Mutations in a nanobody designed against an Rha family transcriptional regulator

The surface that the nanobody covered on its target, an Rha family transcriptional regulator, was formed by helices and their adjoining loops. It combined aromatic and aliphatic side chains with a few charged groups and accessible backbone.

Target sequence, possibly one domain of the protein: MTPIERLVEYFGSQTKTAAALGVSQASVSYWATGITRMSADKAFLAEELTGGVITARELCSAPAQSTAA

Starting nanobody (VHH, 123 residues): QVQLQESGGGLVQPGGSLRLSCAASGFTSSNGVMSWVRQAPGEGREWVSDIFLIGGIIFYADSVKGRFTIARDNVKNTLYLLMDSLKSDDTAVYYCARRPPGISIKDEPLYHWGQGTQVTVSS

Computed backbone of the complex, before any changes:
């Protein structure tokens, strides 16, 4: 699972993740699909809110190269 | 050894109030998610409320919003559910649960569960 997918699973849904981070659900969807990157500020907030279960480093990393479907 | 013990259930009339408590012990981290989950007779489990222990973020099921309040006392390591405006539909066994850090939300058998406390709303 990607770090964004793990973050969404931690909170339970994209809607709950968005509420926790003070962003729109659409923003979380764009992060999960790779359309936009999560900002450093939101990545550090996510690390703090999860107690380090998901780190800002992994959230801010460039997406791993993968084969497109 | 993680232990969760619910208390405060009972018989109450419609429109009444109860406060449930969940005394928690045995975890070495203040991380994770604590929840109230209820099960009515012959029904599946229904999620009621969460509190995320880091940051204190709270979610409620729509069926209880505005009537129930989750709270935590970090000094006593106790989770509360304040239930107001109780209805017959709220009759259930109420469980306290903890999802440890790193456990998938889907892996409910791996959570820590209390034994439950009965809430009965009857005229």
């Amino acid at each position: 699972m990607t770090p964004i997918e793990r973050l969404v699973e931690y909170f339970g849904s994209q809607t709950k993740t968005a509420a926790a981070l003070g962003v729109s659900q659409a923003s979380v969807s764009y992060w999960a699909t790779g359309i936009t990157r999560m900002s450093a500020d939101k990545a550090f907030l996510a690390e703090e809110l999860t107690g380090g279960v998901i780190t800002a480093r992994e959230l801010c990393s460039a997406p791993a190269q993968s084969t497109a479907a | 050894q993680v232990q969760l013990q619910e208390s405060g259930g009972g018989l109450v009339q419609p429109g009444g109030s109860l406060r449930l408590s969940c005394a928690a012990s045995g975890f070495t981290s203040s991380n994770g998610v604590m929840s109230w989950v209820r099960q009515a007779p012959g029904e599946g489990r229904e999620w009621v409320s969460d509190i995320f222990l880091i940051g204190g973020i709270i979610f409620y099921a729509d069926s209880v919003k505005g009537r129930f309040t989750i709270a935590r006392d970090n000094v006593k390591n106790t989770l509360y559910l304040l239930m107001d405006s109780l209805k017959s539909d709220d009759t259930a066994v109420y469980y306290c649960a903890r999802r440890p850090p790193g456990i998938s939300i889907k892996d409910e058998p791996l959570y820590h569960w209390g034994q439950g406390t009965q809430v009965t709303v009857s005229s």

All structures and binding outcomes described here were computational predictions, and none was measured. Numbering is sequential along each chain rather than by an antibody scheme, and residues belong to the nanobody unless marked as the target's.

In the starting model, N31 of CDR1 hydrogen-bonded to target Y10 and the backbone of target T50. In CDR2, D50 formed a salt bridge with target K16, while F52 lay against target Y10 and F11, I54 against target L49, I57 against target A20 and L49, and F59 against target K16 and A19. In CDR3, R99 hydrogen-bonded to the backbone of target Y10, and S104 to target E9. Each design was made from and compared with the best one so far, called the reference, which was initially the starting nanobody.

S104N was expected to leave affinity about the same, and was not kept. Asparagine preserved the serine's hydrogen bond to target E9 and added some packing against that glutamate. Either small polar side chain therefore seemed adequate at this CDR3 position.

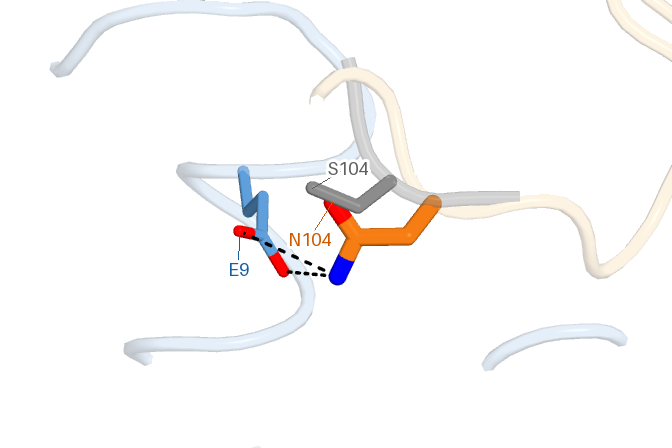
S104N beside target E9, with the old side chain in gray, the new one in orange and the target in blue. Only one of the repeated predictions is pictured each time, with dashes for its possible hydrogen bonds; the description keeps to bonds found in a majority of the models.

F59E made the nanobody far less likely to bind, by the model. The phenylalanine had rested on target K16 and A19, and the mutant could not be placed with confidence. Although glutamate can pair with lysine, the result suggested that this site favored a ring lying against the lysine's hydrocarbon stem and the alanine's methyl group.

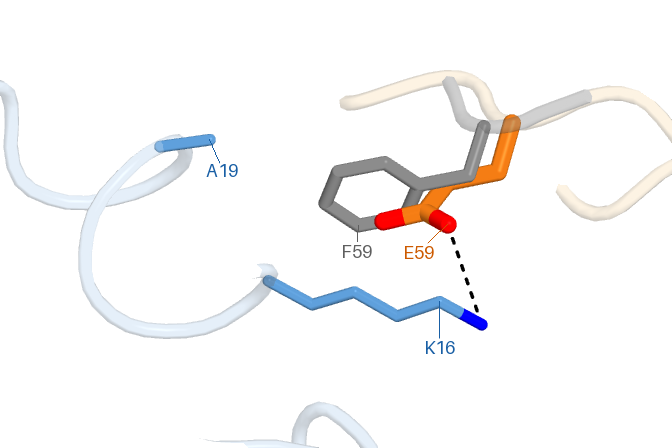
F59E with target K16 and A19.

I57K + F59D + G102F + S104Y was expected to reduce affinity greatly. No reliable binding mode emerged. Charges replaced the CDR2 side chains that had covered target K16, A19, A20 and L49, and bulky rings replaced small CDR3 residues near target V53 and E9. The loss of F59 was a plausible cause, given the preceding design, but its share could not be separated.

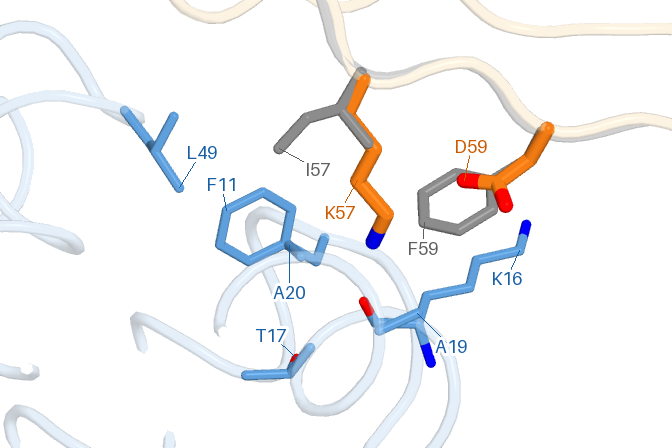
F59D and I57K laid onto the reference pose, near target K16, A19, A20 and L49.

With I105V, the model judged binding about as likely as before, and the reference was retained. Isoleucine had only grazed target E9 and G12, whereas valine, one carbon smaller, settled against target G12 and hydrogen-bonded through its backbone to target E9. The closer fit brought no evident benefit in this background.

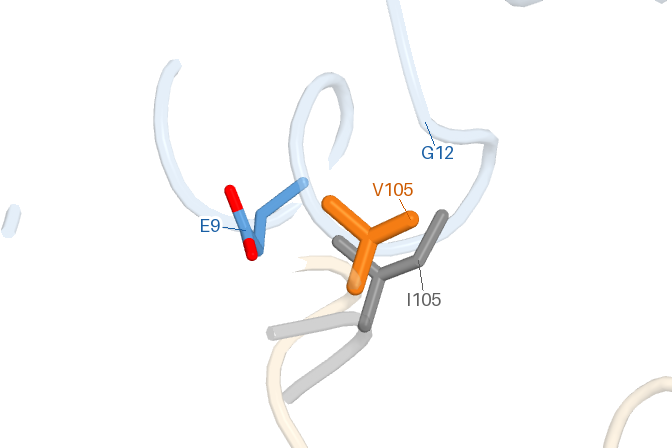
I105V with target E9 and G12.

N31D + G32K + G55R + I105V lowered the modelled likelihood of binding. The complex became too uncertain for its contacts to be read. Aspartate lacks the amide donor of N31, which had bonded to target Y10 and T50, and arginine added bulk where G55 had skimmed target L49. Either could have mattered, as could the lysine at position 32, previously without a stable contact.

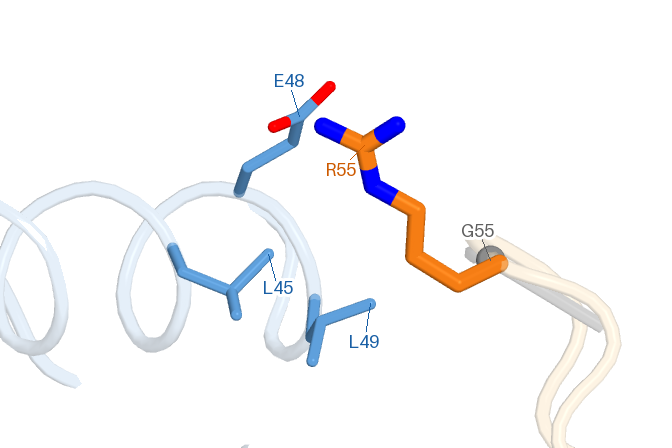
G55R superimposed on the reference pose, with target L45, E48 and L49.

For I57L + R99S + P101G + P109D, reduced affinity was expected. Leucine still met target A20 but no longer packed against target L49, and serine lost the arginine's bond to the backbone of target Y10. G101 only brushed that tyrosine, D109 made no lasting contact, and the bond from S104 to target E9 disappeared. With losses spread over CDR2 and CDR3, no single mutation could be blamed.

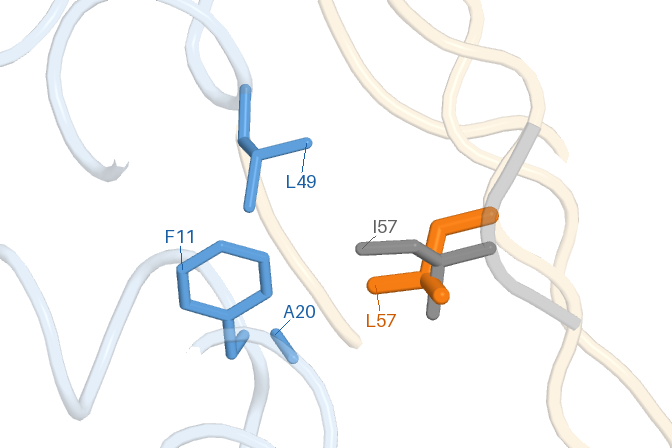
I57L with target F11, A20 and L49.

The I54T + I57S design was much less likely to bind, by the model. The isoleucines had together covered target L49, with I57 also reaching target A20, and their replacement left no dependable pose. Shorter, hydroxyl-bearing side chains probably covered too little of this nonpolar patch, although neither mutation was tested alone.

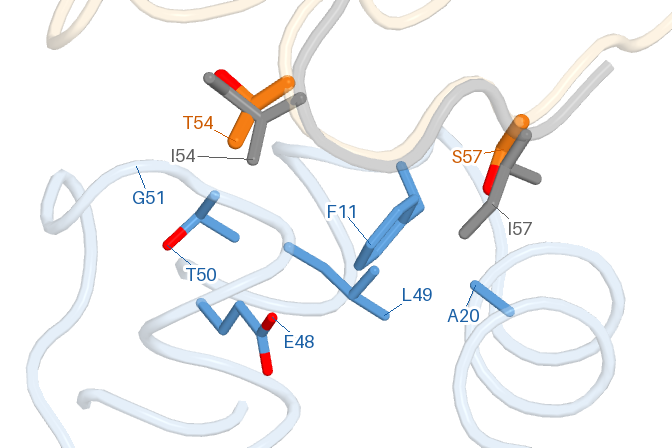
I54T and I57S near target A20, L49 and neighboring residues.

I57L + R99G + K106D + L110G was expected to cause a large drop in affinity. The model found no convincing arrangement of the chains. Of the replaced residues, I57 had contacted target A20 and L49, and R99 the backbone of target Y10, while K106 and L110 had no steady partner on the target. The added glycines and the charge reversal may have unsettled CDR3 itself.

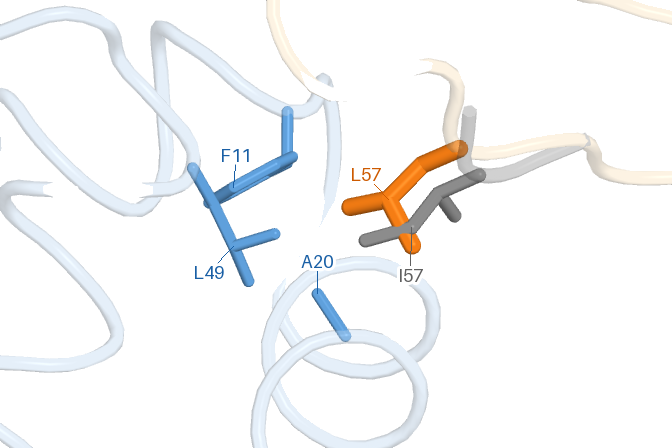
I57L beside target F11, A20 and L49.

S30R + R99G produced no clear change in expected affinity and was not carried forward. Position 30 remained unengaged. Glycine gave up the arginine's bond to target Y10, and S104 lost its bond to target E9, but P101 now leaned on target Y10 and G102 bonded to it backbone to backbone. CDR3 appeared to compensate for the missing arginine by holding the same tyrosine differently.

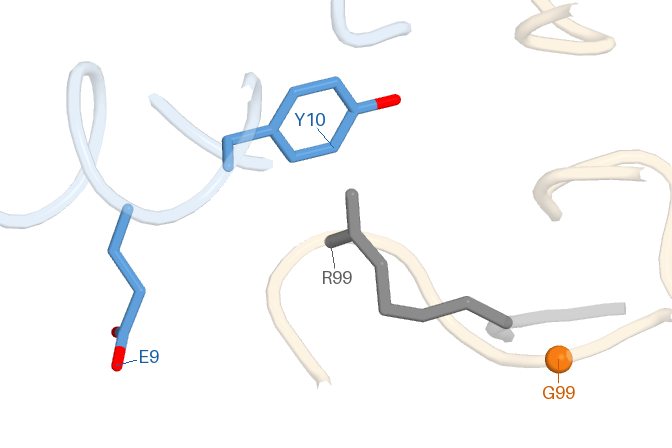
R99G with target E9 and Y10.

I57Q + P100D + S104N + L110S was expected to enhance affinity, and this design became the reference. Glutamine maintained the packing against target A20 and L49, presumably through its methylene groups. D100, N104 and S110 made no stable target contacts, so the bond from position 104 to target E9 was lost. However, R99 gained a bond to the backbone of target E9, and N31 and P101 packed against target Y10. The benefit may have come from an adjustment of the loops, but it could not be assigned to one mutation.

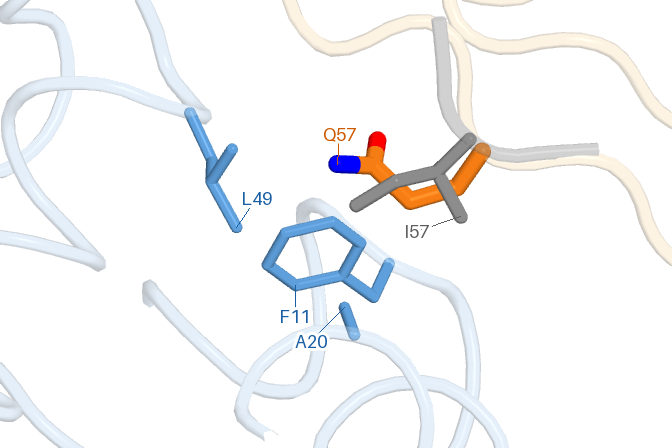
I57Q with target F11, A20 and L49.

Adding S30N + P109K made binding more likely, by the model, and both mutations entered the reference. Neither position held the target before or after. Elsewhere, the backbone of G55 formed a hydrogen bond with that of target L49, and I105 came to rest on target G12. The effect was apparently indirect, and the contacts did not reveal how it arose.

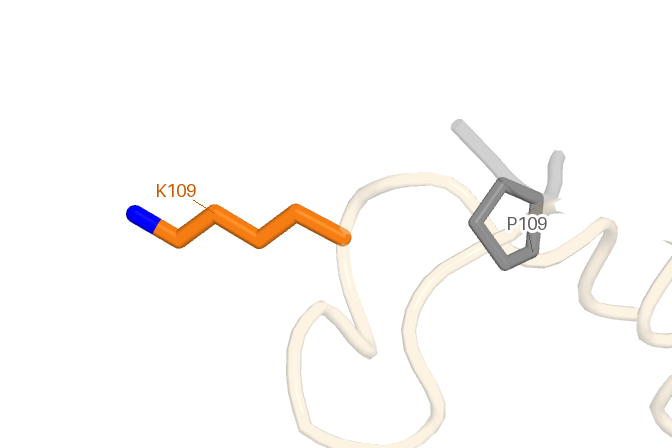
P109K with the earlier nanobody laid onto the new pose and no target residue near enough to be drawn.

F52V + I54H was expected to reduce affinity sharply. Valine still contacted target Y10 and F11, though it offers aromatic neighbors less surface than phenylalanine. Isoleucine at 54 had packed against target L49 and G51, whereas histidine lay against target T50 and G51 and bonded to the backbone of target E48. The new bond apparently did not make up for poorer hydrophobic coverage at one or both positions.

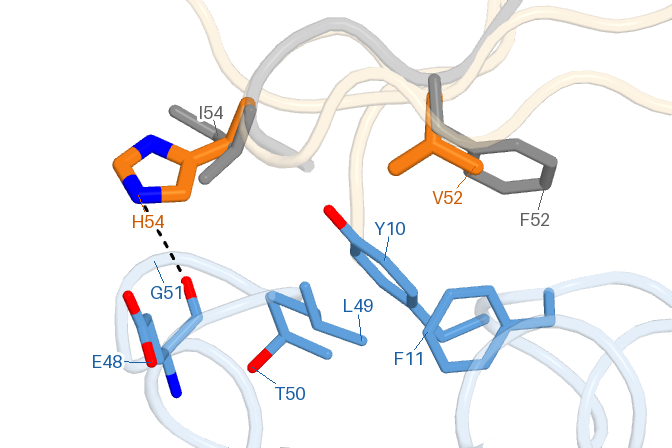
I54H and F52V with target Y10, F11 and E48 to G51.

The Q57I + P101W design was less likely to bind, according to the model. The restored isoleucine met target A20 and L49 as glutamine had, and tryptophan took over the proline's contacts with target Y10 and V53. However, the backbone bond between G55 and target L49 was lost, along with the packing of I105 against target G12. The large indole may have shifted the nanobody, though the reversion could also have contributed.

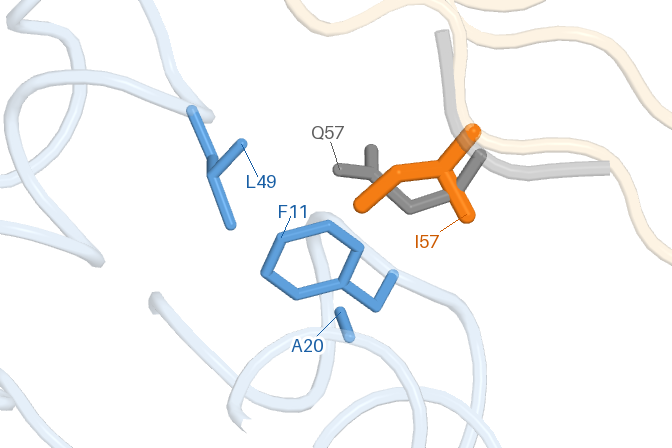
Q57I with target F11, A20 and L49.

With F52Y + F59N, expected affinity fell steeply. No trustworthy pose remained. Tyrosine added a hydroxyl to the ring that had adjoined target Y10 and F11, and asparagine removed the ring over target K16 and A19. The result agreed with the earlier polar replacements of F59, leaving the tolerance for tyrosine at 52 unresolved.

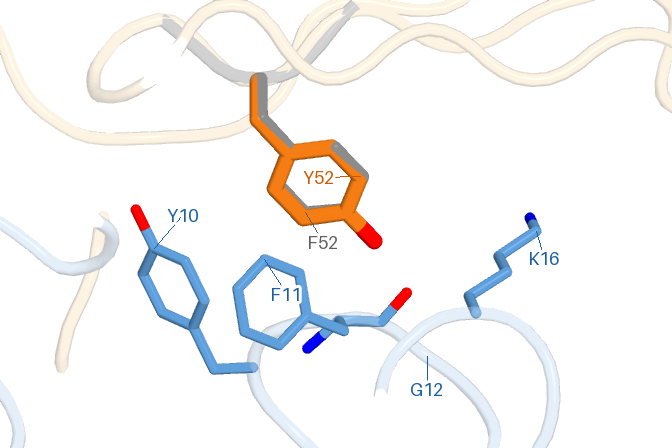
F52Y overlaid on the reference pose, with target Y10, F11, G12 and K16.

N31D + I103R left the nanobody far less likely to bind in the model. Its position on the target became uncertain. N31 had bonded to target Y10 and the backbone of target T50, while I103 had only glanced off target E9. Aspartate cannot normally donate a hydrogen bond to a backbone carbonyl, which might explain why both designs containing N31D fared poorly, although neither isolated it.

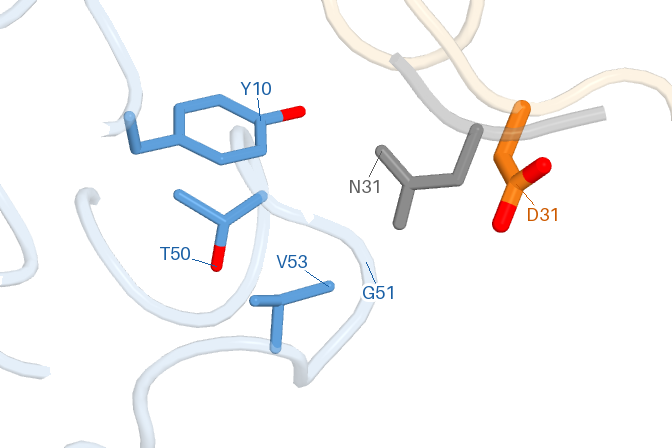
N31D with target Y10, T50, G51 and V53.

N31Q + I54L was expected to reduce affinity substantially. Glutamine retained an amide but lost the asparagine's bonds to target Y10 and T50, making only faint contact with target G51. Leucine stayed on target L49 but left target G51. The bonds from G55 to target L49 and from R99 to target E9 also vanished, as did the packing of P101 against target Y10. Side-chain length and branching thus seemed to matter even when chemistry was conserved.

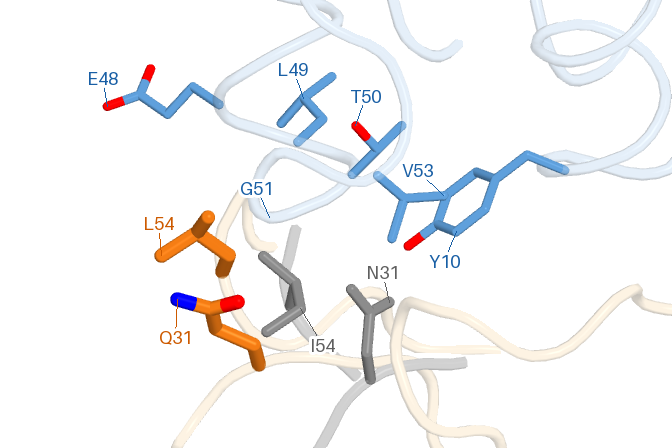
I54L and N31Q with target Y10, E48 to G51 and V53.

For I54L + I103K, the model found binding much less likely. Leucine merely skirted target E48 to G51, where isoleucine had packed, and lysine formed no stable pair with nearby target E9. Q57 gained contact with target F11, but G55 again lost its bond to target L49. That loss in both I54L designs suggested that the β-branched isoleucine helped to seat CDR2.

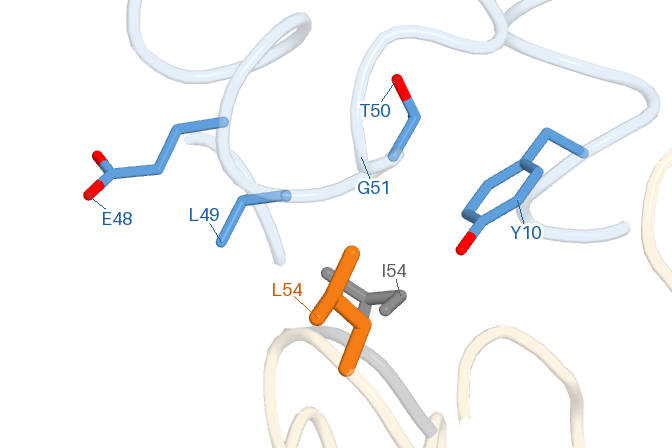
I54L with target Y10 and E48 to G51.

R99V alone was expected to reduce affinity severely. Arginine had bonded to the backbone of target E9 and Y10, which a short, nonpolar side chain cannot do, and the mutant had no well-defined pose. Arginine had been dispensable in S30R + R99G, perhaps because glycine in that earlier loop allowed a rearrangement that valine in this one did not.

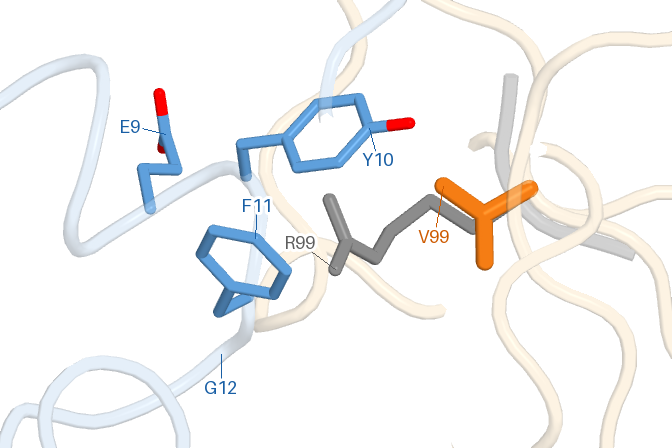
R99V laid onto the reference pose, with target E9, Y10, F11 and G12.

I105V, introduced into the current reference, was expected to enhance affinity and was kept. Valine sat against target G12 just as isoleucine had, so the contacts did not explain the gain. Because the same mutation had been neutral in the starting nanobody, its value appeared to depend on the mutations acquired since.

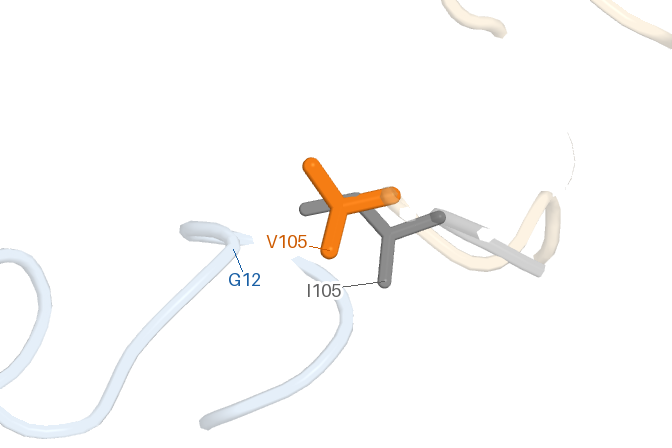
I105V beside target G12.

The best design overall carried S30N + I57Q + P100D + S104N + I105V + P109K + L110S. By the model it was far more likely to bind than the starting nanobody, and its interface was predicted with confidence.

Final sequence: QVQLQESGGGLVQPGGSLRLSCAASGFTSNNGVMSWVRQAPGEGREWVSDIFLIGGQIFYADSVKGRFTIARDNVKNTLYLLMDSLKSDDTAVYYCARRDPGINVKDEKSYHWGQGTQVTVSS

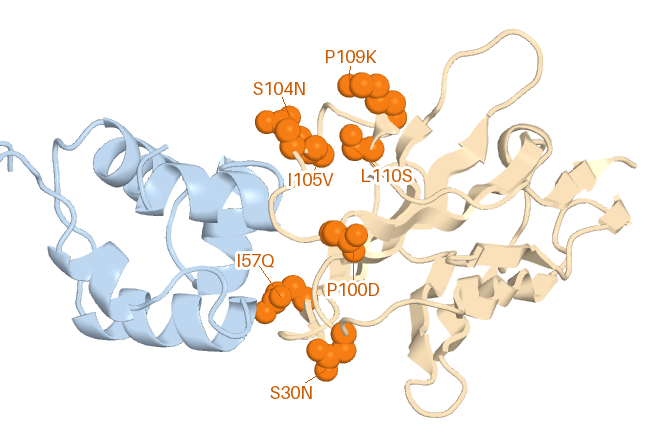
The whole final complex, with the target in pale blue, the nanobody in pale orange and side chains that differ from the start as orange spheres.

Taken together, the predictions favored a largely hydrophobic CDR2 surrounded by well-placed hydrogen bonds, many to the target's backbone. They favored phenylalanine at 52 against target Y10 and F11, isoleucine at 54 beside target G51, and phenylalanine at 59 over target K16 and A19. That lysine was also held by the D50 salt bridge and by framework W47, neither of which was varied. G55 bonded to the backbone of target L49, and position 57 suited a side chain spanning target A20 and L49, as glutamine and isoleucine did. Around target Y10, the preferred residues were asparagine at 31, arginine at 99 and proline at 101, with a compact valine at 105 against target G12.

The predictions disfavored glutamate at 59 and valine at 99, each tested alone. Evidence from combined mutations also argued against other polar residues at 59, a charged or longer side chain at 31, and replacement of F52 or I54, even by close relatives. Adding positive charge at 103, near target E9, showed no sign of helping. The predicted gains came from designs that preserved the central side chains and mostly altered loop positions at or beyond the edge of the interface.